A minibinder against bacterial riboflavin synthase

The starting design was a 65-residue, three-helix minibinder that lay against bacterial riboflavin synthase mainly through its first two helices and the loop between them. All structures and binding changes described here were computed, not measured.

Target sequence: MFTGIIEGIGTVRKIVRRRTSHRLTIRSPFSLARVKLGESIAVNGVCLTVVARRQRSFDVDVALESLRVTTLGELGQGSPVNLERALRLHDRLGGHLVLGHVDAFGTLTKIKKYSKGPRSPTEGPSRLWRSKGPRSLIEGQEWQITFPPRLKKYILTKGSIALDGVSLTVNAIKGSHFSIYLIPYTLKCTTLKGKKPKDRLNIEVDILGKYVERWRAKSG

Starting binder sequence: MSLPERFAAVVREAETTDLSGADEGDFQRLLRLIERMVYEMDRMSPAEREAIMREMEALMRRLQQ

This is the structural model for those sequences.
């Protein structure tokens, strides 16, 4: 279990291809001293089991199916990756609950950049509006992302979504696209800053959407 | 409250509550039960779903103390 708050950007150091998996060696920007073998780390939002570790690197085995259905199959030596350690009690949830079970990948189709948001806060707005986080009207980027049609029922406007393991809010949904808004801090601290149109992103839909749909299907 | 409403309430509470000073074991168990409800619900009886939901609610109450 994770939060979608990226702890650092790692680098793929080595890939060993095997019959039923690839072994990835990933350099971590943070110490792994408290990470035990068999614990999970999310790599671009994919929950992977640590099979070896050193102070600043770790090894994971990625099943061939995971390479095929996620963006992990696109990784090469030197590729940057979002890293998040498994959720612990002292971690504040700045995002939402993320399982690390990628549902599909989508494609980034459009980036619209804003030097100032579409609207600035006024002195009149209530403190609650300001204290609940940044408006979509501050400096940042709006992204348009395709998704497989089978995910549409799980994606809700103003709901949570994880992209390459990054917890984000859905701004709008139109046809087979949804939009998100990225602030400069999120771009700086994640691999999202390096993405461009036609690039793929791992998608995990909100667990609340998954649960409601499973309950509806079971009940009726 | 319906089962989905109760589930959503526990998940939202876990996402928003400051749990510093709470028990780590109870927290990790709550997270495991959340995952089970998402992925294993189809293999549970109604009685099993209710029992797991009650345990999740009890764990959340302990974590908030």
């Amino acid at each position: 279990m994770f939060t979608g708050i990226i702890e650092g950007i790692g680098t793929v150091r080595k890939i060993v291809r095997r019959r039923t998996s690839h072994r990835l060696t990933i350099r971590s920007p943070f110490s792994l001293a408290r990470v035990k073998l068999g614990e999970s780390i999310a790599v671009n939002g994919v929950c992977l089991t640590v099979v070896a570790r050193r102070q600043r690197s770790f090894d994971v085995d990625v099943a061939l199916e995971s390479l095929r259905v996620t963006t992990l199959g696109e990784l090469g030596q030197g590729s940057p990756v979002n890293l998040e350690r498994a959720l612990r009690l002292h971690d504040r949830l700045g995002g939402h609950l993320v399982l690390g079970h990628v549902d599909a990948f989508g494609t980034l189709t459009k980036i619209k950049k804003y030097s100032k948001g579409p609207r600035s806060p006024t002195e009149g707005p209530s403190r609650l509006w300001r204290s609940k986080g940044p408006r979509s009207l501050i400096e940042g980027q709006e992204w348009q992302i395709t998704f497989p049609p089978r995910l549409k029922k799980y994606i809700l406007t103003k709901g949570s979504i994880a992209l390459d393991g990054v917890s984000l809010t859905v701004n709008a949904i139109k046809g087979s696209h949804f939009s998100i808004y990225l602030i400069p801090y999120t771009l700086k601290c994640t691999t999202l800053k390096g993405k461009k149109p036609k690039d793929r992103l791992n998608i995990e839909v909100d667990i609340l959407g998954k649960y409601v749909e499973r309950w509806r299907a079971k009940s009726g | 409250m319906s089962l989905p409403e109760r589930f959503a309430a526990v998940v939202r509470e876990a996402e928003t509550t400051d749990l510093s000073g709470a028990d780590e074991g109870d927290f990790q168990r709550l997270l495991r039960l959340i995952e089970r409800m998402v992925y294993e619900m189809d293999r549970m009886s109604p009685a099993e779903r209710e029992a797991i939901m009650r345990e999740m609610e009890a764990l959340m109450r302990r974590l908030q103390q």

At one end, binder P4, F7, V11, M37, V38 and M41 covered a target helix bearing I207, L208, K210, Y211, R214 and W215, and binder D42 formed a salt bridge with that R214. In the middle, binder E15, L31, I34, E35 and Y39 met the target's M1 and loop residues including H96, L97, L99 and H101. At the other end, binder L19, A22, E24, F27 and Q28 gathered around the target loop from L87 to L89. Each round mutated the best design so far, called the incumbent.

Round 1. The mutations were D to G at position 18, E to Q at position 35 and M to F at position 37. What they did, basically, was cut predicted binding sharply. Binder D18, in the loop, had grazed target R92, while E35 and M37 on helix 2 had rested on target L99 and Y211, respectively. The variant could not be placed reliably, so the contacts offered no way to choose between a loosened loop, a lost charge and an oversized ring.

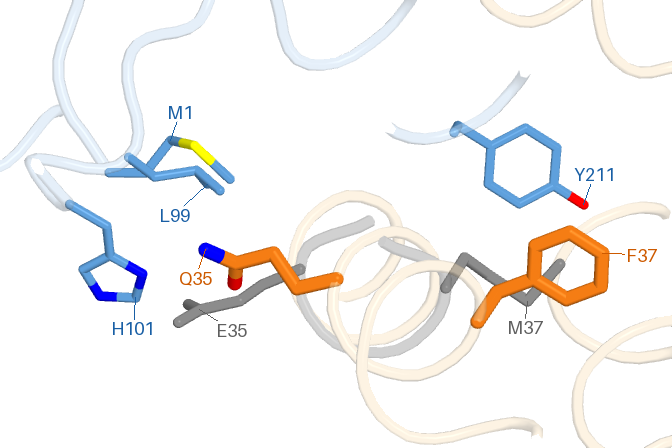
M to F at position 37 and E to Q at position 35, overlaid on the incumbent's pose, with old side chains gray, new ones orange and target M1, L99, H101 and Y211 blue. Throughout, dashed lines are the polar contacts of just the one model drawn; some don't hold up in repeat predictions, and the text doesn't count them.

Round 2. The way I saw it, P to L at position 4, L to F at position 31 and V to Q at position 38 were together a large loss for predicted binding. Binder P4 had leaned on target Y211 and W215, L31 on target M1, L87 and L97, and V38 on target K210. No dependable pose emerged. A longer, polar glutamine may have fitted poorly against the target helix, but its effect was not isolated.

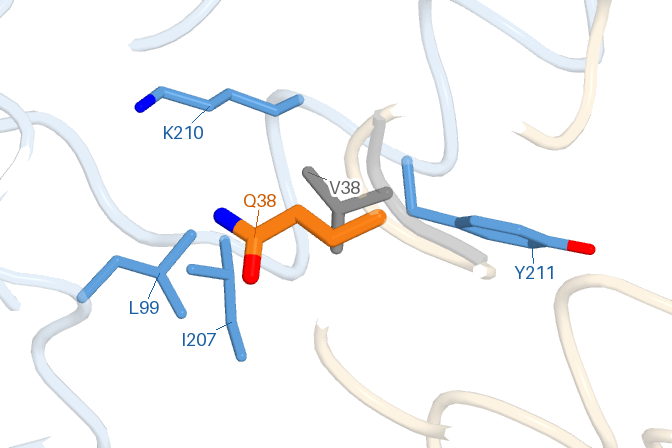
V to Q at position 38, overlaid on the incumbent's pose beside target L99, I207, K210 and Y211.

Round 3. In terms of predicted binding, F to V at position 27 made the binder far inferior to the incumbent. The ring on helix 2 had spanned target L87, R88 and L89, whereas valine reached only L89. Binder L19 also lost target L89, and binder E24 lost both its packing against target R88 and its hydrogen bond to the L89 backbone. The large ring probably helped seat this whole end of the binder.

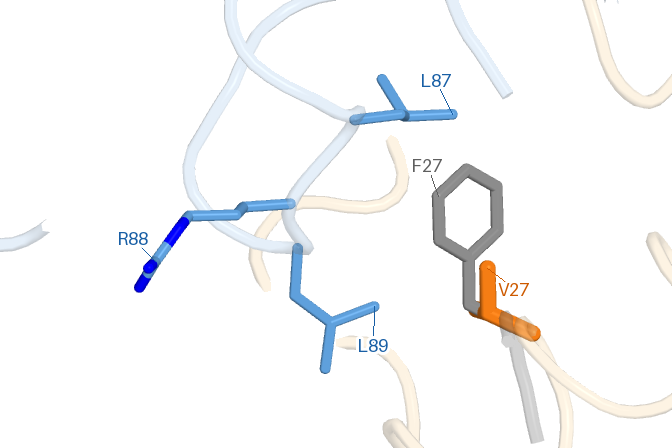
F to V at position 27, with target L87, R88 and L89.

Round 4. One would have expected the variant with E to L at position 15, E to Q at position 24 and L to T at position 31 to bind far more weakly than the incumbent. Binder E15 and E24 had hydrogen-bonded to the target backbone at L97 and L89, and binder L31 had filled a hydrophobic patch between them. Small, polar threonine plausibly covered that patch badly, though the variant's placement was too uncertain to tell.

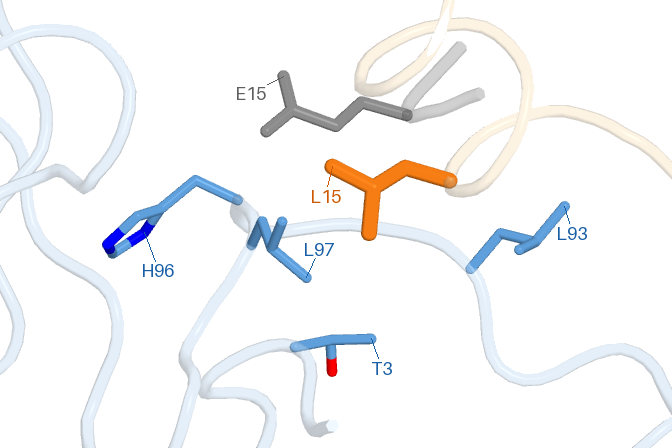
E to L at position 15, with target T3, L93, H96 and L97.

Round 5. What L to E at position 3 did was boost predicted binding. Near the start of helix 1, leucine had only brushed target Y211 and W215. Glutamate lay against both rings and hydrogen-bonded to Y211. It probably suited this edge of the interface because its methylene groups could rest on aromatic surface while its tip met the tyrosine hydroxyl. The variant became the incumbent, carrying E3 forward.

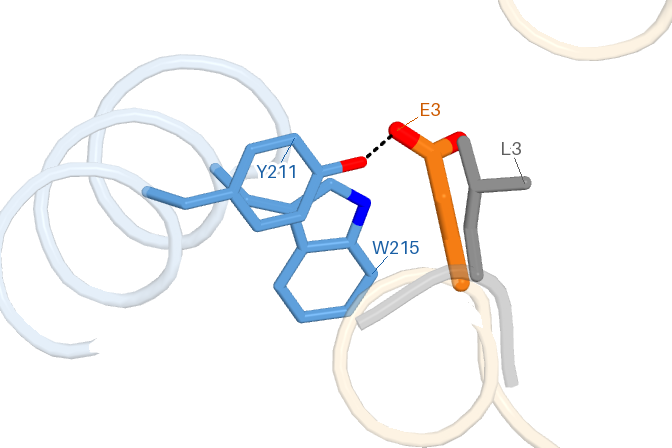
L to E at position 3, with target Y211 and W215.

Round 6. As I read it, E to I at position 15, L to Y at position 19 and L to I at position 31 were a loss for modelled binding. Binder Y19 still met target L89, and I15 stayed on target H96 and L97 without the backbone hydrogen bond. Binder I31 kept target M1 but lost L87 and L97, perhaps because isoleucine branches closer to the backbone. Binder E24 also left target R88, and Q28 lost its hydrogen bond to target L87. No single mutation could be blamed.

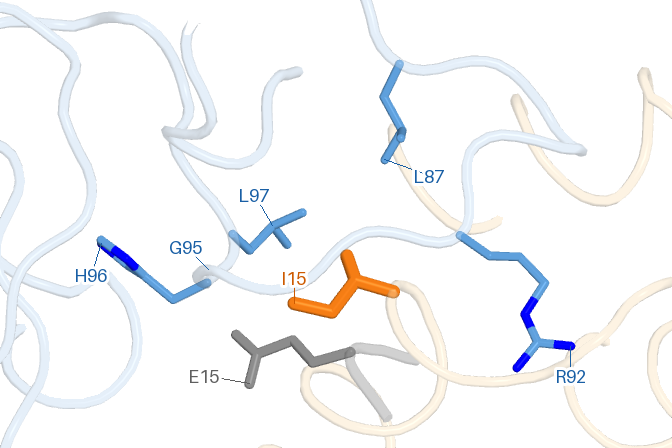
E to I at position 15, with target L87, R92, G95, H96 and L97.

Round 7. This round combined F to R at position 7, E to N at position 15 and F to Y at position 27. For binding the target, the result was predicted to be far inferior to the incumbent. Binder F7 had covered target L208 and Y211, so arginine presumably brought charge onto a hydrophobic surface. Tyrosine's added hydroxyl may also have crowded the target loop around R88. Without a trustworthy pose, both explanations remained guesses.

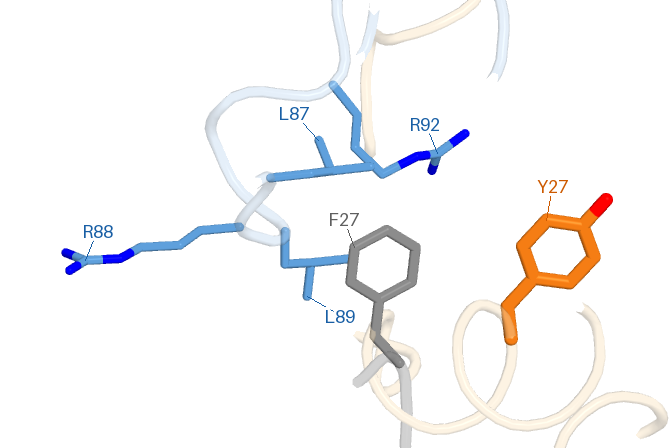
F to Y at position 27, overlaid on the incumbent's pose beside target L87, R88, L89 and R92.

Round 8. With T to S at position 17, Y to L at position 39 and M to L at position 41, one would have expected tighter binding than the incumbent's. Binder S17 gained a faint contact with target R92. L39 gave up tyrosine's hydrogen bonds to target H101 and K210, but stayed against target L99 and H101, and its backbone now hydrogen-bonded to target R214. L41 kept methionine's partners, target Y211, R214 and W215. The leucines may have let helix 2 settle better, although no mutation was tested alone. All three joined E3 in the new incumbent.

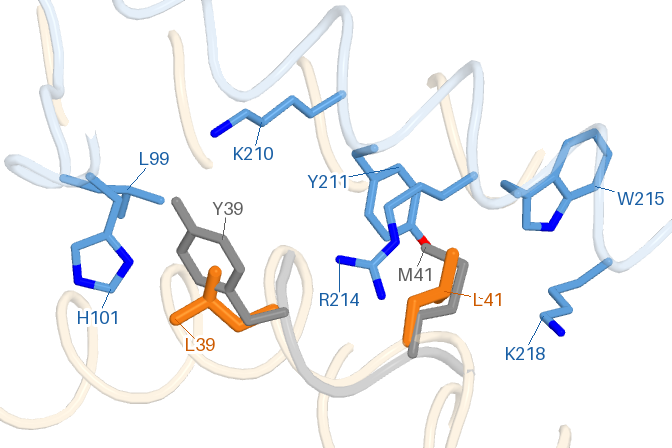
M to L at position 41 and Y to L at position 39, with target L99, H101, K210, Y211, R214 and W215.

Round 9. What I to R at position 34 did was greatly reduce predicted binding. In the incumbent, this helix 2 isoleucine had nestled against target M1 and L97, and the arginine variant had no well-defined placement. The likely cause was a long, charged side chain in the nonpolar middle of the interface, where shedding water would be costly.

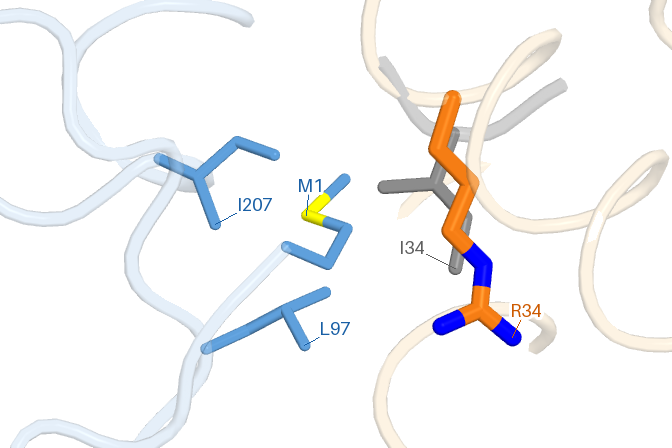
I to R at position 34, with target M1, L97 and I207.

Round 10. To my eye, E to R at position 15, P to A at position 46 and R to A at position 54 were a non-event for predicted binding, and the incumbent stayed. Binder R15 lost glutamate's hydrogen bond to target L97 and only skimmed target L93, G95 and H96, while binder V11 gained contact with L97. That hydrogen bond was apparently dispensable here. Positions 46 and 54, on helix 3, had no lasting target contact before or after.

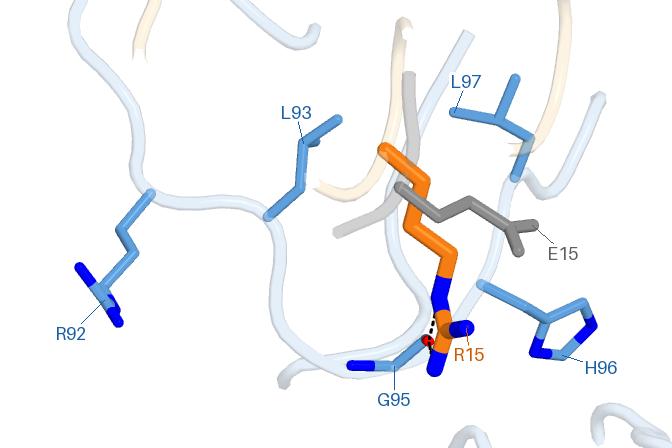
E to R at position 15, with target R92, L93, G95, H96 and L97.

Round 11. In terms of computed binding, E to D at position 13, A to D at position 14 and E to I at position 15 left the binder far inferior to the incumbent. Binder E13 had made no regular target contact, A14 had just reached target L97, and E15 had bonded to its backbone. No reliable pose resulted. Adjacent aspartates, which are poor helix formers, may have frayed helix 1, or D14 may have put charge too near the target's leucine.

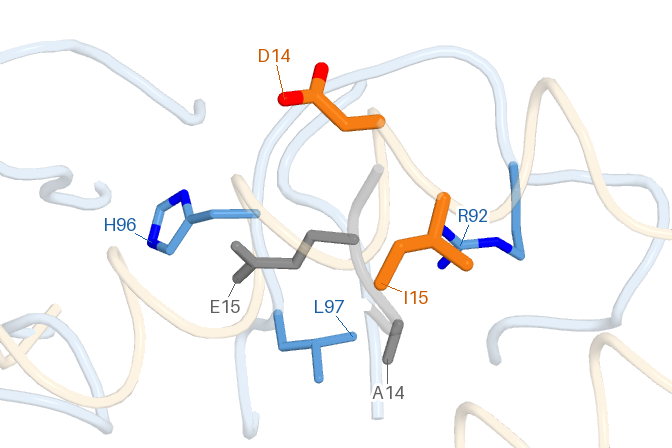
E to I at position 15 and A to D at position 14, overlaid on the incumbent's pose beside target R92, H96 and L97.

Round 12. The variant with A to G at position 22 was expected to bind much more weakly than the incumbent. Alanine's methyl group had pressed on target L89 from the binder's loop, and without it the binder could not be positioned with any certainty. Glycine removes that hydrophobic contact and frees the backbone, and either effect could have disturbed the pocket around L89.

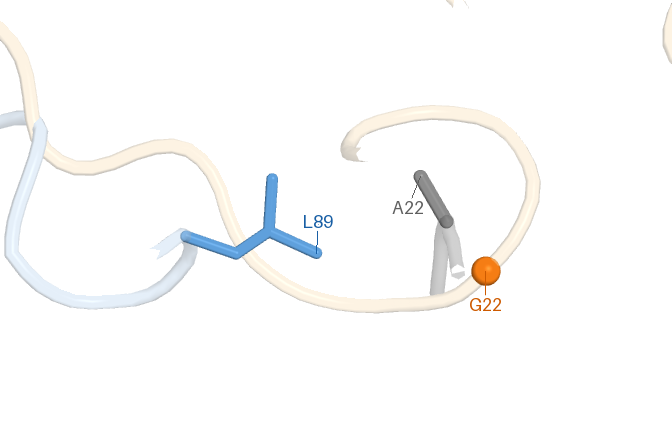
A to G at position 22, overlaid on the incumbent's pose beside target L89.

Round 13. The mutations were A to L at position 14, E to R at position 15 and R to K at position 43. Basically, they left predicted binding as it was, and none was kept. Binder L14 lightly touched target L93 and L97, R15 lay on target H96 and hydrogen-bonded to the G95 backbone, and K43 found no steady partner. Binder V11 traded target I207 for L97, and binder L41 reached target K218. The contacts seemed rearranged without net benefit.

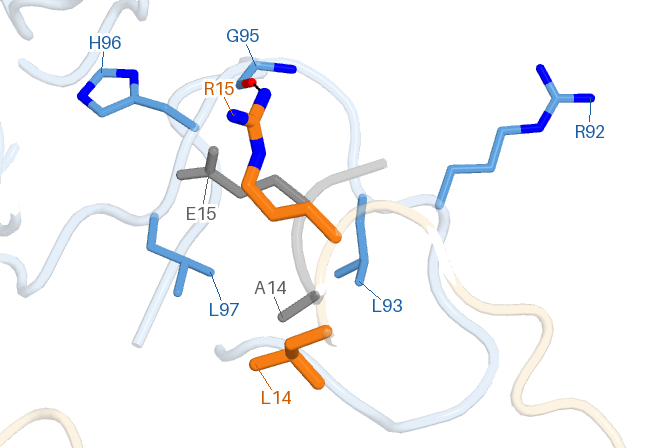
E to R at position 15 and A to L at position 14, with target R92, L93, G95, H96 and L97.

Round 14. The way I saw it, E to L at position 3, E to L at position 13 and F to L at position 27 were a loss for predicted binding. Binder L3 kept target W215 but lost Y211, and position 13 remained outside the interface. Like valine earlier, binder L27 held only target L89, and binder L19 again slipped off that residue. This suggested that hydrophobicity could not replace the ring's breadth, though the reversal at position 3 probably contributed.

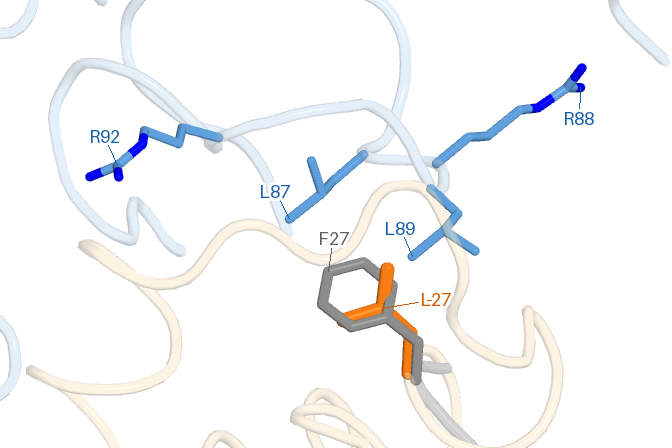
F to L at position 27, with target L87, R88, L89 and R92.

Round 15. In terms of predicted binding, R to K at position 43 put the binder on par with the incumbent, which stayed. Neither side chain engaged the target consistently from the end of helix 2, and the positive charge was conserved, so the interface presumably had little to respond to.

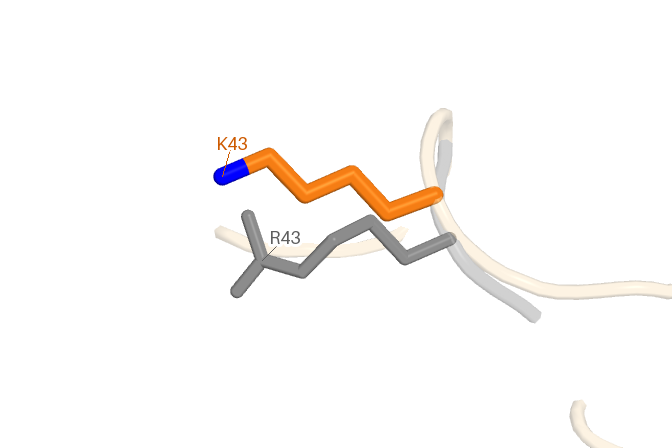
R to K at position 43, with no target residue near enough to be drawn.

Round 16. One would have expected E to A at position 3, L to Y at position 31 and L to T at position 39 to give weaker binding than the incumbent's. Binder A3 retained target W215 but lost Y211. T39 kept the backbone hydrogen bond to target R214 but no longer covered target L99 and H101. Y31 preserved leucine's partners, yet nearby binder L19 and E24 lost packing against target L89 and R88, respectively. The two shorter side chains, the bulkier tyrosine or all three could have been responsible.

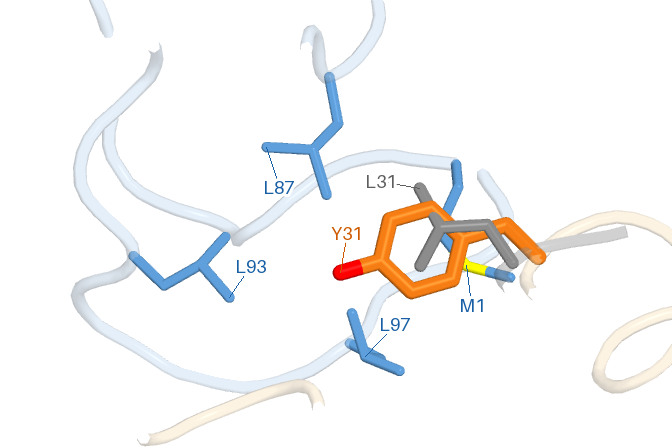
L to Y at position 31, with target M1, L87, L93 and L97.

Round 17. What A to L at position 14 did on its own was leave predicted binding about where it was, and it was not adopted. The leucine only grazed target L93 and L97. As in round 13, binder V11 picked up target L97 and binder L41 picked up target K218. There seemed to be room for bulk here, but no snug pocket to reward it.

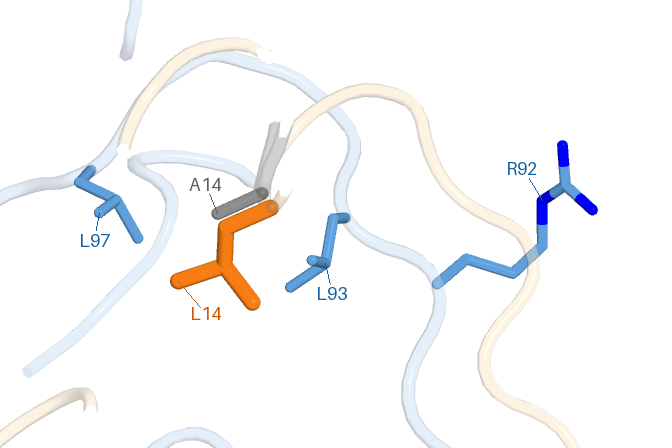
A to L at position 14, with target R92, L93 and L97.

Round 18. In my view, E to Q at position 3 was a non-event for predicted binding, and E3 stayed. Glutamine no longer packed against target Y211 but still hydrogen-bonded to it and rested on target W215. This implied that the hydrogen bond mattered more than the negative charge.

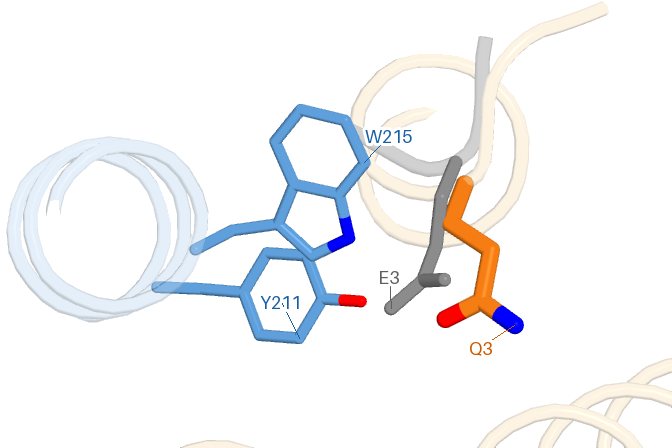
E to Q at position 3, with target Y211 and W215.

The best design overall came from round 8 and was predicted to bind far better than the start, with a confidently modelled interface. It carried L to E at position 3, T to S at position 17, Y to L at position 39 and M to L at position 41.

Final binder sequence: MSEPERFAAVVREAETSDLSGADEGDFQRLLRLIERMVLELDRMSPAEREAIMREMEALMRRLQQ

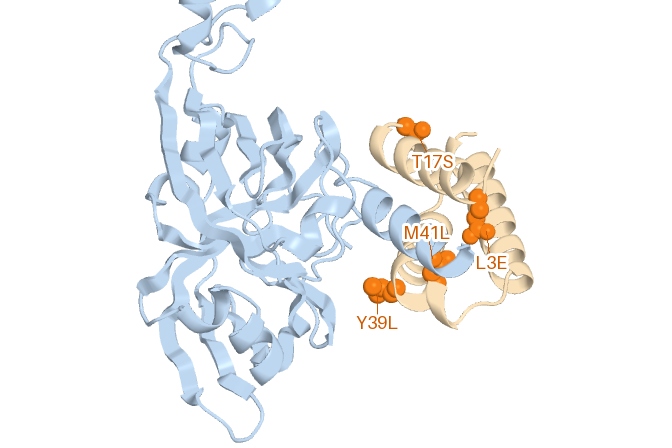
The whole final complex, with the target pale blue, the binder pale orange and the side chains that differ from the start as orange spheres.

The predictions favored a broad hydrophobic face with polar contacts at its edges. Single mutations made the clearest case for binder F27 across target L87 to L89, A22 against target L89, and nonpolar I34 over target M1 and L97. They also favored glutamate or glutamine at position 3, able to hydrogen-bond to target Y211. Combined mutations gave less direct support for leucines at binder positions 31, 39 and 41, and for keeping P4, F7, M37 and V38 along the target helix.

Leucine at binder position 14, arginine at 15 and lysine at 43 were tolerated without predicted gain. The predictions argued against smaller aliphatic residues at position 27, glycine at 22 and arginine at 34, and more tentatively against placing charge at 7 or 14, beside the target's hydrophobic surface.